User: The target is the Bro-N domain-containing protein from Lysinibacillus odysseyi 34hs-1 = NBRC 100172.

Target sequence: MRHIFELKSIVHNLIILELTLKTLEYDKARLTGLKMAPVMEEWYEVKSKEVFSDIVKVKKDLSKDGCKIASSSNDGMFTEYAILVRGETHHYRYSNIALRNWCMEEMKRLLGMPYRTPEDMR

Starting minibinder: LSEGGELTEDDFMEVLFLIYKQDDYESEIEVGKKYYPRMTPDQKETAIYFILKDPSEKDELAKRLSQ

Backbone model:
Amino acid sequence: MRHIFELKSIVHNLIILELTLKTLEYDKARLTGLKMAPVMEEWYEVKSKEVFSDIVKVKKDLSKDGCKIASSSNDGMFTEYAILVRGETHHYRYSNIALRNWCMEEMKRLLGMPYRTPEDMR
Amino acid sequence: LSEGGELTEDDFMEVLFLIYKQDDYESEIEVGKKYYPRMTPDQKETAIYFILKDPSEKDELAKRLSQ
């Protein structure tokens, strides 16, 4: 049974994966008019499935400790996540700029570009 | 998605993705109910945790998915 500080990095990964999936779906819907749209749609489909598969694996891992993201609240500058761990609520607050920067690095990874890890971005 | 019979791992992932794309909890459950009878016990456990909002409602959700 893992402590909250051990789960924090895993929850961070889940947050970024879910935001990345939402970004992939959002951008896929906006490919209209691009000459390479059919190829780009295929790329988005493949990567969305890969990211979603990772989300499922991470959620399954967190469920072993009764851990899940219960809710989030966004005030325009910050997003606060309520994390349940075995019935206890914990709160993590992110700046929206930081969330965007984390998602940009994840997108770079998916594109096969050089990217930074969470430790690199400290 | 194949017809009838036990879900393959690929089919199960497609079902989960369909559930993920739903706009609300009730819609997630309706999709879940459609495929739940075809899930293995392990897939059912995964699906429950995937849909579940409040851990205290786990048994109630499992009951609803079995309807």
């Amino acid at each position: 049974m893992r402590h909250i500080f051990e789960l924090k990095s895993i929850v961070h990964n889940l947050i970024i994966l879910e935001l990345t999936l939402k970004t992939l779906e959002y951008d896929k819907a906006r490919l209209t008019g691009l000459k390479m749209a059919p190829v780009m749609e295929e790329w988005y489909e493949v990567k969305s499935k890969e990211v979603f598969s990772d989300i499922v694996k991470v959620k399954k891992d967190l469920s072993k400790d009764g851990c899940k993201i219960a809710s989030s609240s966004n005030d325009g500058m910050f997003t606060e996540y309520a994390i349940l761990v075995r019935g206890e609520t914990h709160h993590y607050r992110y700046s929206n700029i930081a969330l965007r920067n984390w998602c940009m690095e994840e997108m770079k990874r998916l594109l096969g570009m050089p990217y930074r890890t969470p430790e690199d971005m400290r | 998605l194949s017809e009838g019979g036990e879900l393959t791992e690929d089919d199960f992932m497609e079902v989960l993705f369909l559930i993920y794309k739903q706009d609300d909890y009730e819609s997630e459950i309706e999709v879940g109910k459609k495929y739940y009878p075809r899930m293995t016990p392990d897939q059912k456990e995964t699906a429950i945790y995937f849909i579940l909002k409040d851990p205290s409602e786990k048994d109630e959700l499992a009951k609803r998915l079995s309807q």

Model: All structures and binding effects discussed here are computed predictions rather than measurements.

User: What happens with F17L/K21Y/F50L in the binder?

Model: Binder F17 rests against target L21 and F52, binder K21 forms a salt bridge with target E25, and binder F50 lies across target F52, V56 and K59. The mutant is predicted to be harmless, with no real gain, so the parent stays. L17 keeps target F52, Y21 hydrogen-bonds to and leans on target E25, and L50 only grazes target K59. Gains and losses may cancel.

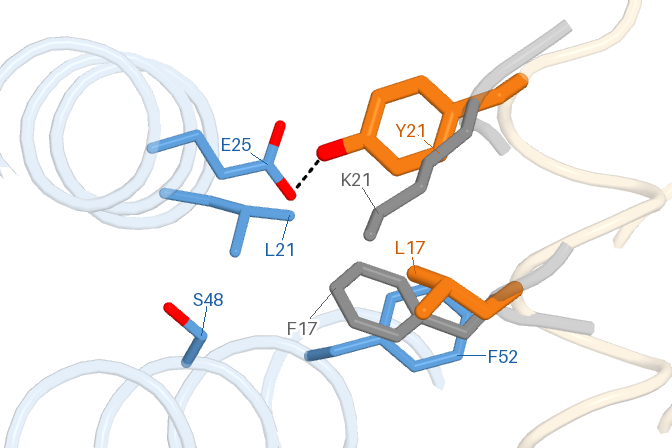
F17L and K21Y near target L21, E25 and F52, with old side chains gray, new ones orange and target residues blue. The close-ups each come from a single predicted structure, whose polar contacts are dashed; the description keeps to bonds found in a majority of the models.

User: What about R64A?

Model: Binder R64, in helix 4, has no lasting contact with the target. The calculation is indifferent to the edit, and the parent is unchanged. Alanine makes no contact either, as expected away from the interface.

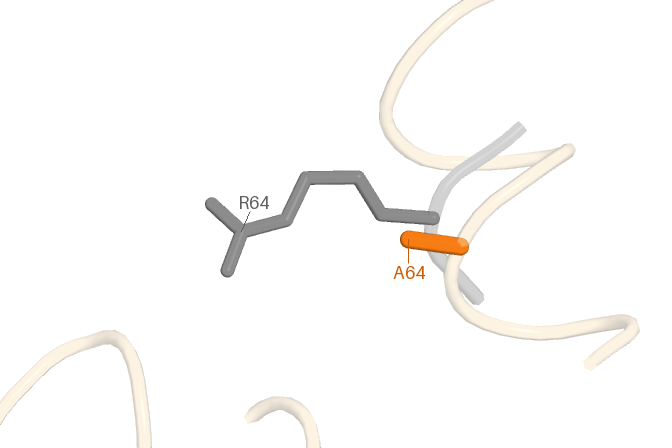
R64A, with no target residue near enough to draw.

User: And K21E/F50R?

Model: These replace the binder lysine paired with target E25 and the ring covering target F52, V56 and K59. The calculation strongly disfavors the mutant and finds no reliable binding arrangement. Either edit could be responsible: glutamate would face the acidic target E25, while arginine would bring charge to a largely hydrophobic patch beside a lysine.

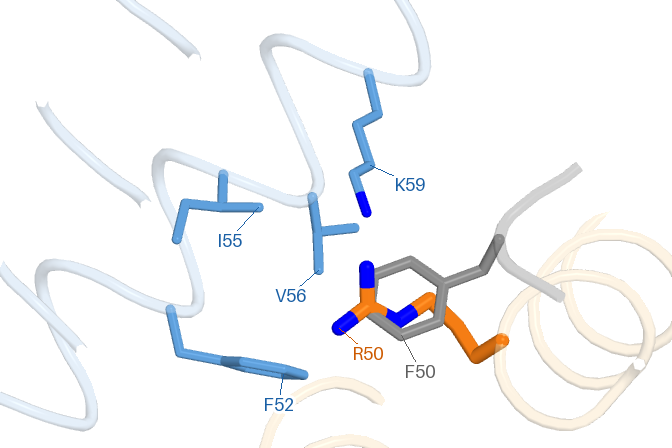
F50R with target F52, I55, V56 and K59.

User: How does F17T/F50Y/L52I fare?

Model: Binder F17 and F50 both touch target F52, and binder L52, in a loop, hydrogen-bonds through its backbone to target K68. This mutant is predicted to be very harmful, and its placement is uncertain. Threonine offers less hydrophobic surface and tyrosine adds a hydroxyl to accommodate, but no edit can be blamed individually.

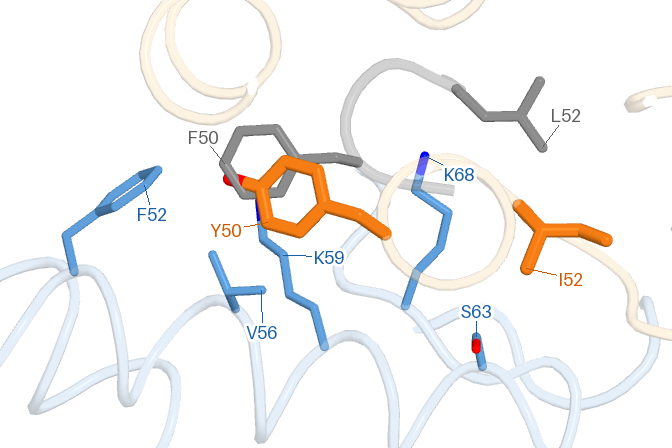
F50Y and L52I near target F52, V56, K59, S63 and K68.

User: Suppose the edits are Y20V/Y49N/L52W.

Model: Binder Y20 sits against target L21 and F52, binder Y49 against target S63, and binder L52 makes the backbone bond to target K68. The combination is predicted to destabilize the complex severely, leaving no dependable model of it. Removing interface rings while adding bulk to the loop may spoil the fit.

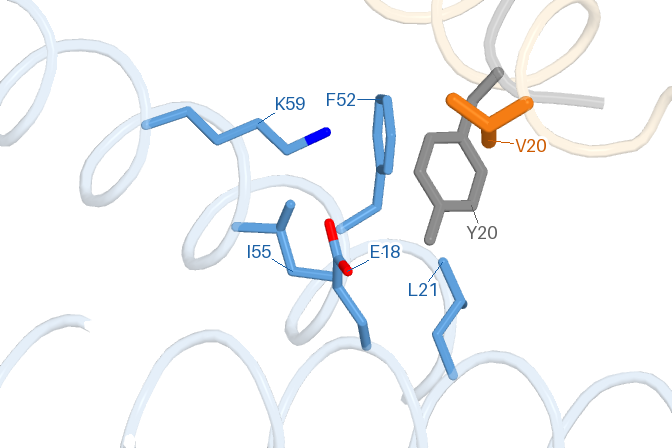
Y20V with target E18, L21, F52 and K59.

User: What does L16V/Y20E/D42Q do?

Model: Binder L16 touches target F52 and V56, binder Y20 touches target L21 and F52, and binder D42 pairs with target K60. The mutant is heavily disfavored by the calculation, which cannot place it with confidence. Plausibly, valine reaches less far, glutamate sits too near target E18, and glutamine gives up a charge attraction.

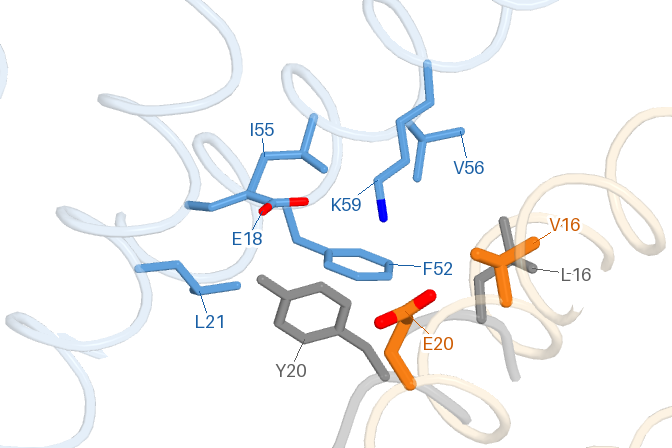
Y20E and L16V near target E18, L21, F52 and V56.

User: How about E14G/Y49E?

Model: Binder E14, in helix 1, has no steady partner on the target, while binder Y49, in helix 3, leans on target S63. The pair is predicted to stabilize the complex and becomes the parent. E49 hydrogen-bonds to target S63, and binder T46 gains a hydrogen bond to target K60, though binder F17 loses target L21. G14 touches nothing on the target. An acid probably suits this lysine-rich stretch, but the edits are not separated here.

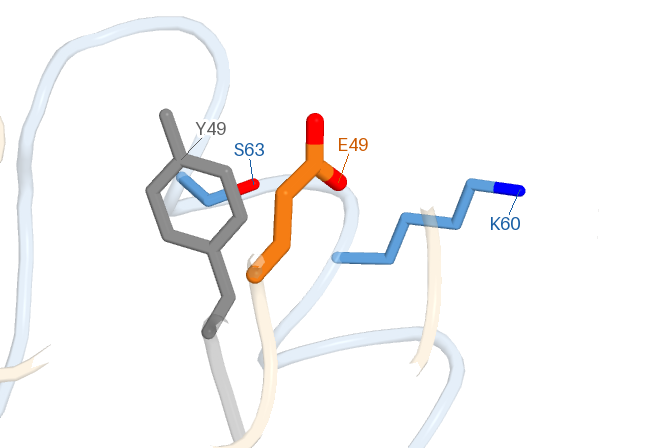
Y49E with target K60 and S63.

User: On that parent, what does E49K do?

Model: It replaces the binder glutamate bonded to target S63. The calculation disfavors it by a wide margin. K49 finds no stable contact, and binder T46 loses its bond to target K60. As the only edit, it shows that this position matters to the prediction, probably because a positive charge is repelled by target K60 and nearby lysines.

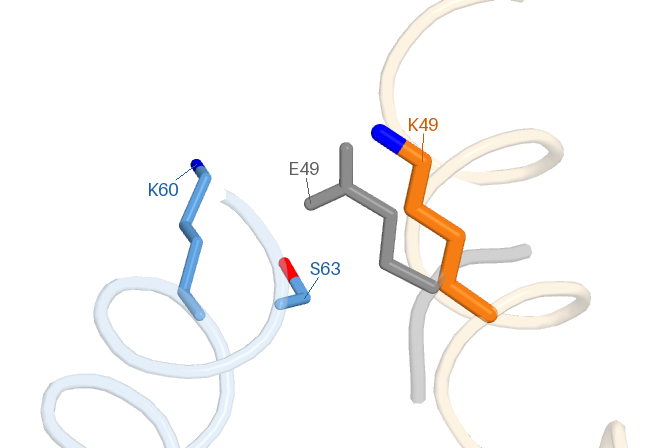
E49K with target K60 and S63.

User: What is predicted for Y20N/T46V/L52D?

Model: In this parent, binder Y20 hydrogen-bonds to target E18 and touches target L21 and F52. Binder T46 bonds to target K60, and the binder L52 backbone to target K68. The mutant is predicted to be highly harmful, with no trustworthy bound structure. Valine lacks threonine's hydroxyl, and the other edits remove hydrophobic bulk, so several causes are possible.

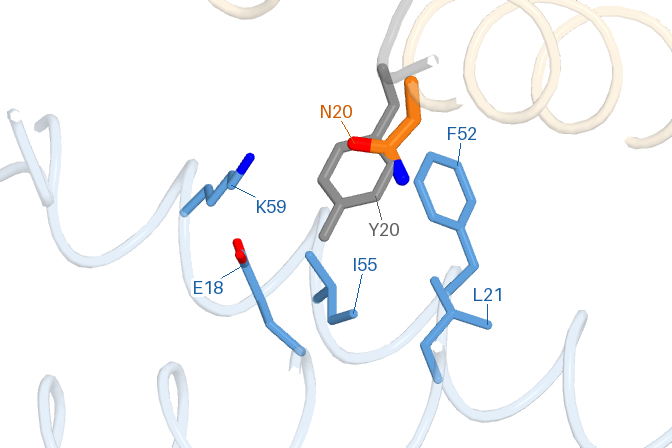
Y20N with target E18, L21, F52 and K59.

User: And E49H/L52R?

Model: Binder E49 bonds to target S63, and binder L52 to target K68 through its backbone. A large destabilization of the complex is predicted. H49 merely rests on target S63, while R52 keeps the backbone bond and binder K53 adds one to target K68. Losing an acid and adding a base likely works against the binder on this positive surface.

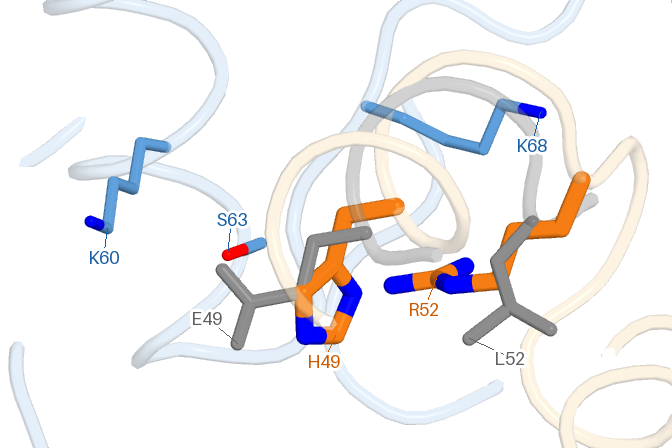
E49H and L52R with target K60, S63 and K68.

User: Where does F17R/E49K/L52I land?

Model: Binder F17 touches target F52, while binder E49 and L52 bond to target S63 and K68 respectively. The calculation disfavors this mutant. R17 stays against target F52 and forms salt bridges with target E25 and E45, but binder K21 loses its own bridge to E25. K49 lies against target K60 and S63, and I52 keeps the backbone bond. The penalty is smaller than for E49K alone, so the arginine may partly compensate.

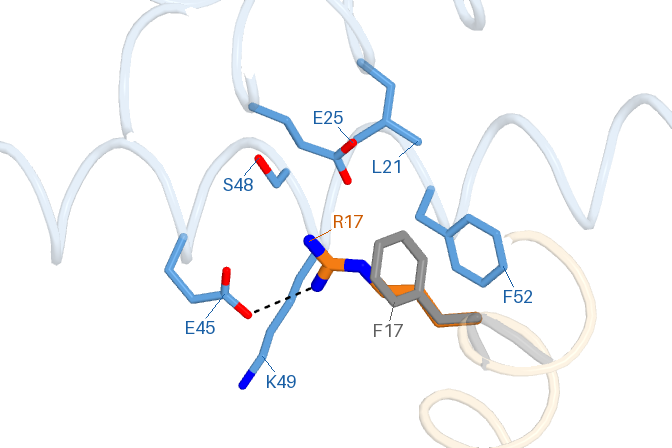
F17R with target E25, E45 and F52.

User: What about K21H by itself?

Model: Binder K21 forms the salt bridge with target E25. Histidine is predicted to be helpful, and this mutant becomes the parent. H21 both hydrogen-bonds to target E25 and lies against it. A compact, less flexible side chain may fit better here, and it may also ease the repulsion from target K28 seen in the starting design.

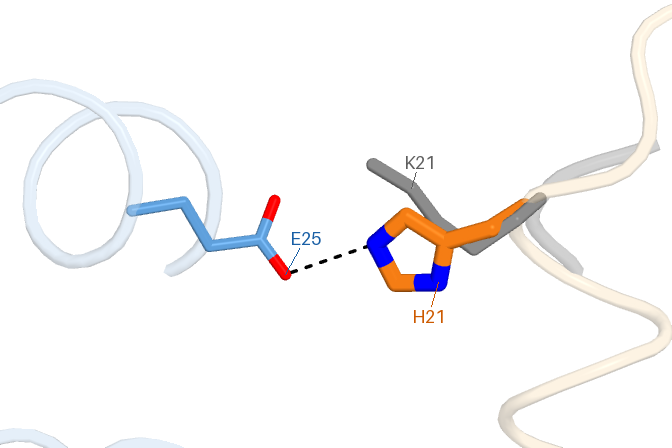
K21H with target E25.

User: What comes of F50Y/L52Y?

Model: Binder F50 covers target F52, V56 and K59, and binder L52 makes its backbone bond to target K68. The pair is predicted to destabilize the complex greatly. Both tyrosines keep those contacts, and Y52 also leans on target K68, but the binder shifts and its Y20 loses the bond to target E18. The larger side chains may push the partners out of alignment.

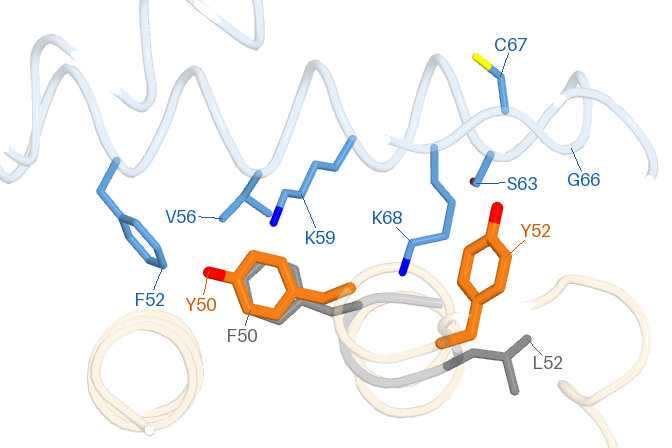
F50Y and L52Y near target F52, V56, K59 and K68.

User: What does Y20N do alone?

Model: Binder Y20 bonds to target E18 and lies against target E18, L21 and F52. The edit is predicted to be harmful. N20 hydrogen-bonds to target E18 and K59 and still touches target F52, but not target L21. Binder E28 gains a salt bridge with target K68, while binder M13 loses target S53 and V56, and binder L52 loses its backbone bond. In this parent, the new polar contacts apparently do not repay the losses.

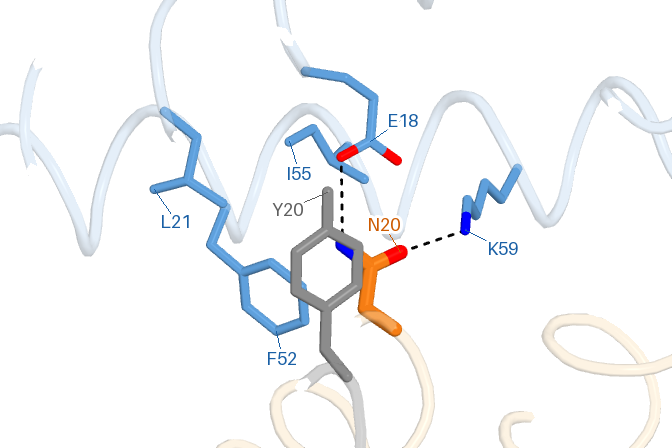
Y20N with target E18, L21, F52 and K59.

User: How does L52F/K53Y compare?

Model: In the binder loop, L52 bonds through its backbone to target K68, which K53 only brushes. The calculation disfavors the pair. Binder F52 keeps the bond and rests on target K68, while binder Y53 makes glancing contact with target K68 and L84. The contacts do not explain the decline.

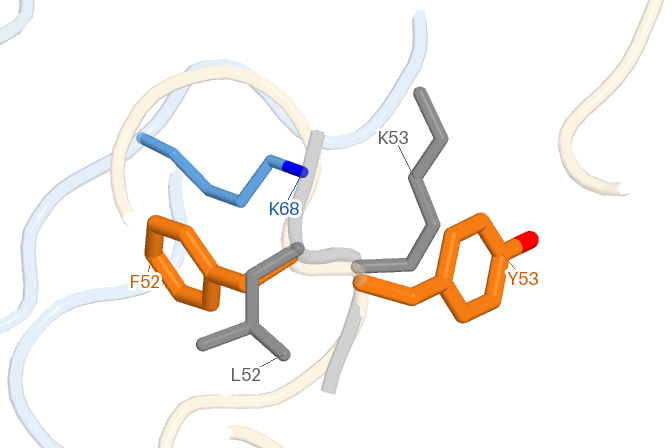
K53Y and L52F with target K68.

User: And F17I/P55V?

Model: Binder F17 touches target F52, and binder P55 has no steady target contact in this parent. The mutant is predicted to destabilize the complex. I17 keeps target F52 and V55 skims target G66, so no lost contact accounts for it. Isoleucine's branching may suit the helix less well, or the loop may need proline's rigidity.

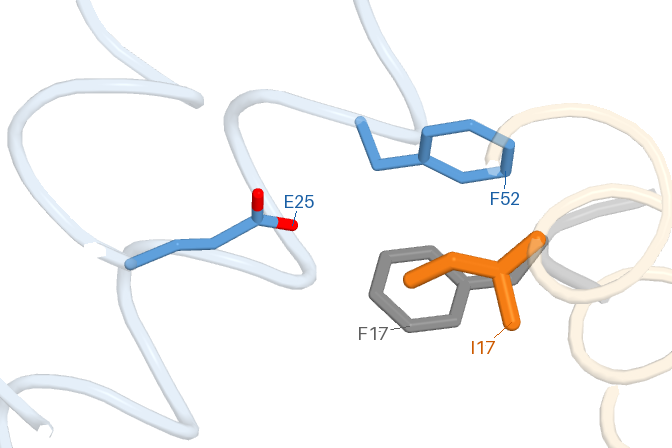
F17I with target E25 and F52.

User: What happens with F17L/Y20N/T40S?

Model: Binder F17 touches target F52, binder Y20 engages target E18, L21 and F52, and binder T40, in a loop, has no steady contact. This mutant is favored by the calculation and becomes the parent. L17 and N20 both touch target F52, N20 bonds to target E18 and K59, and S40 stays off the target. Binder E28 pairs with target K68 and binder E49 settles against target K60. Binder T46 trades its bond to target K60 for simple contact, and binder M13 loses target S53 and V56.

Since Y20N alone is disfavored, its effect seems to depend on its company. Leucine may let helix 1 seat better around the asparagine, though a role for T40S cannot be excluded.

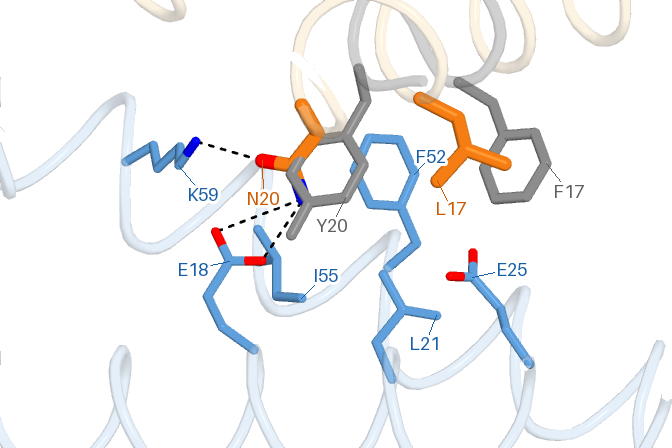
Y20N and F17L near target E18, L21, F52 and K59.

User: What about L17M/E28D/I51R?

Model: Binder L17 touches target F52, binder E28 pairs with target K68, and the binder I51 backbone bonds to that same lysine. The mutant is predicted to be severely harmful, and no convincing complex emerges. Aspartate may be too short for the salt bridge, and arginine could repel target K68 or disturb the binder's fold.

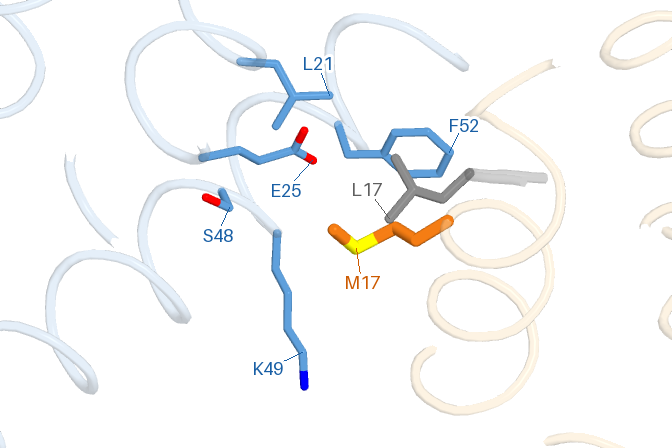
L17M with target L21, E25 and F52.

User: And L52G?

Model: Binder L52 has only slight contact with target S63 and K68 in this parent. The calculation strongly disfavors glycine, so the parent stays. G52 makes the same faint contacts, which leaves the result unexplained by the interface itself. Leucine may help shape the loop beside target K68, whereas glycine would leave it flexible.

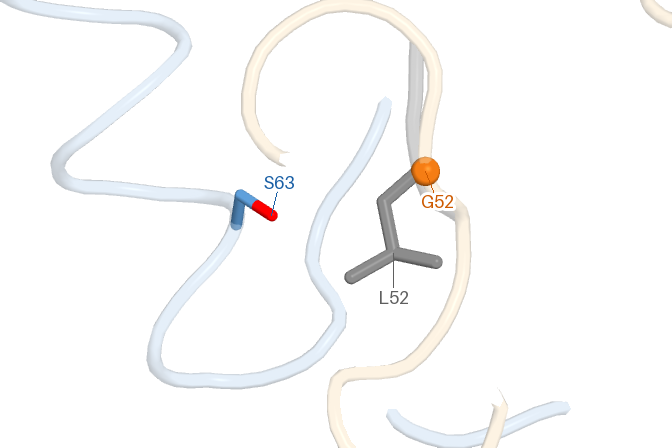
L52G with target S63.

User: Which design is best overall, and what does this target want from a binder?

Model: The best carries E14G/F17L/Y20N/K21H/T40S/Y49E. The calculation favors it far above the start and models its interface confidently.

Final sequence: LSEGGELTEDDFMGVLLLINHQDDYESEIEVGKKYYPRMSPDQKETAIEFILKDPSEKDELAKRLSQ

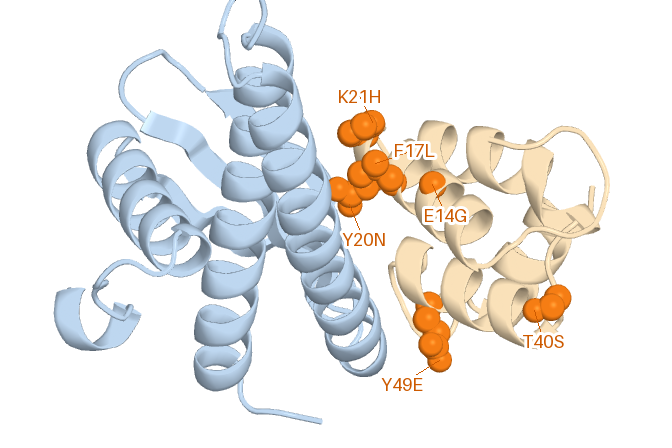
The whole final complex, with the target pale blue, the binder pale orange and side chains that differ from the start as orange spheres.

The predictions favor a hydrophobic center around target F52 and V56, covered by binder M13, L16, L17 and F50. Beside it they favor compact hydrogen-bonding side chains: binder H21 against target E25, and binder N20 between target E18 and K59, the latter only together with F17L and T40S.

Along the target's basic edge, they favor acids. Binder E49 forms a salt bridge with target K60 and a backbone bond to target S63, while binder E28 pairs with target K68. The binder I51 backbone also holds target K68, and the following loop lays binder K53 against target K68 and L84, and binder P55 against target K64 and G66.

The clearest things to avoid in the binder are lysine at 49 and glycine at 52, each predicted to be very harmful alone. Every mutant replacing binder L52, or putting arginine or tyrosine at binder position 50, is disfavored, although most carry other edits. The predictions therefore favor keeping leucine and phenylalanine there, even where a substitute appears to add contacts.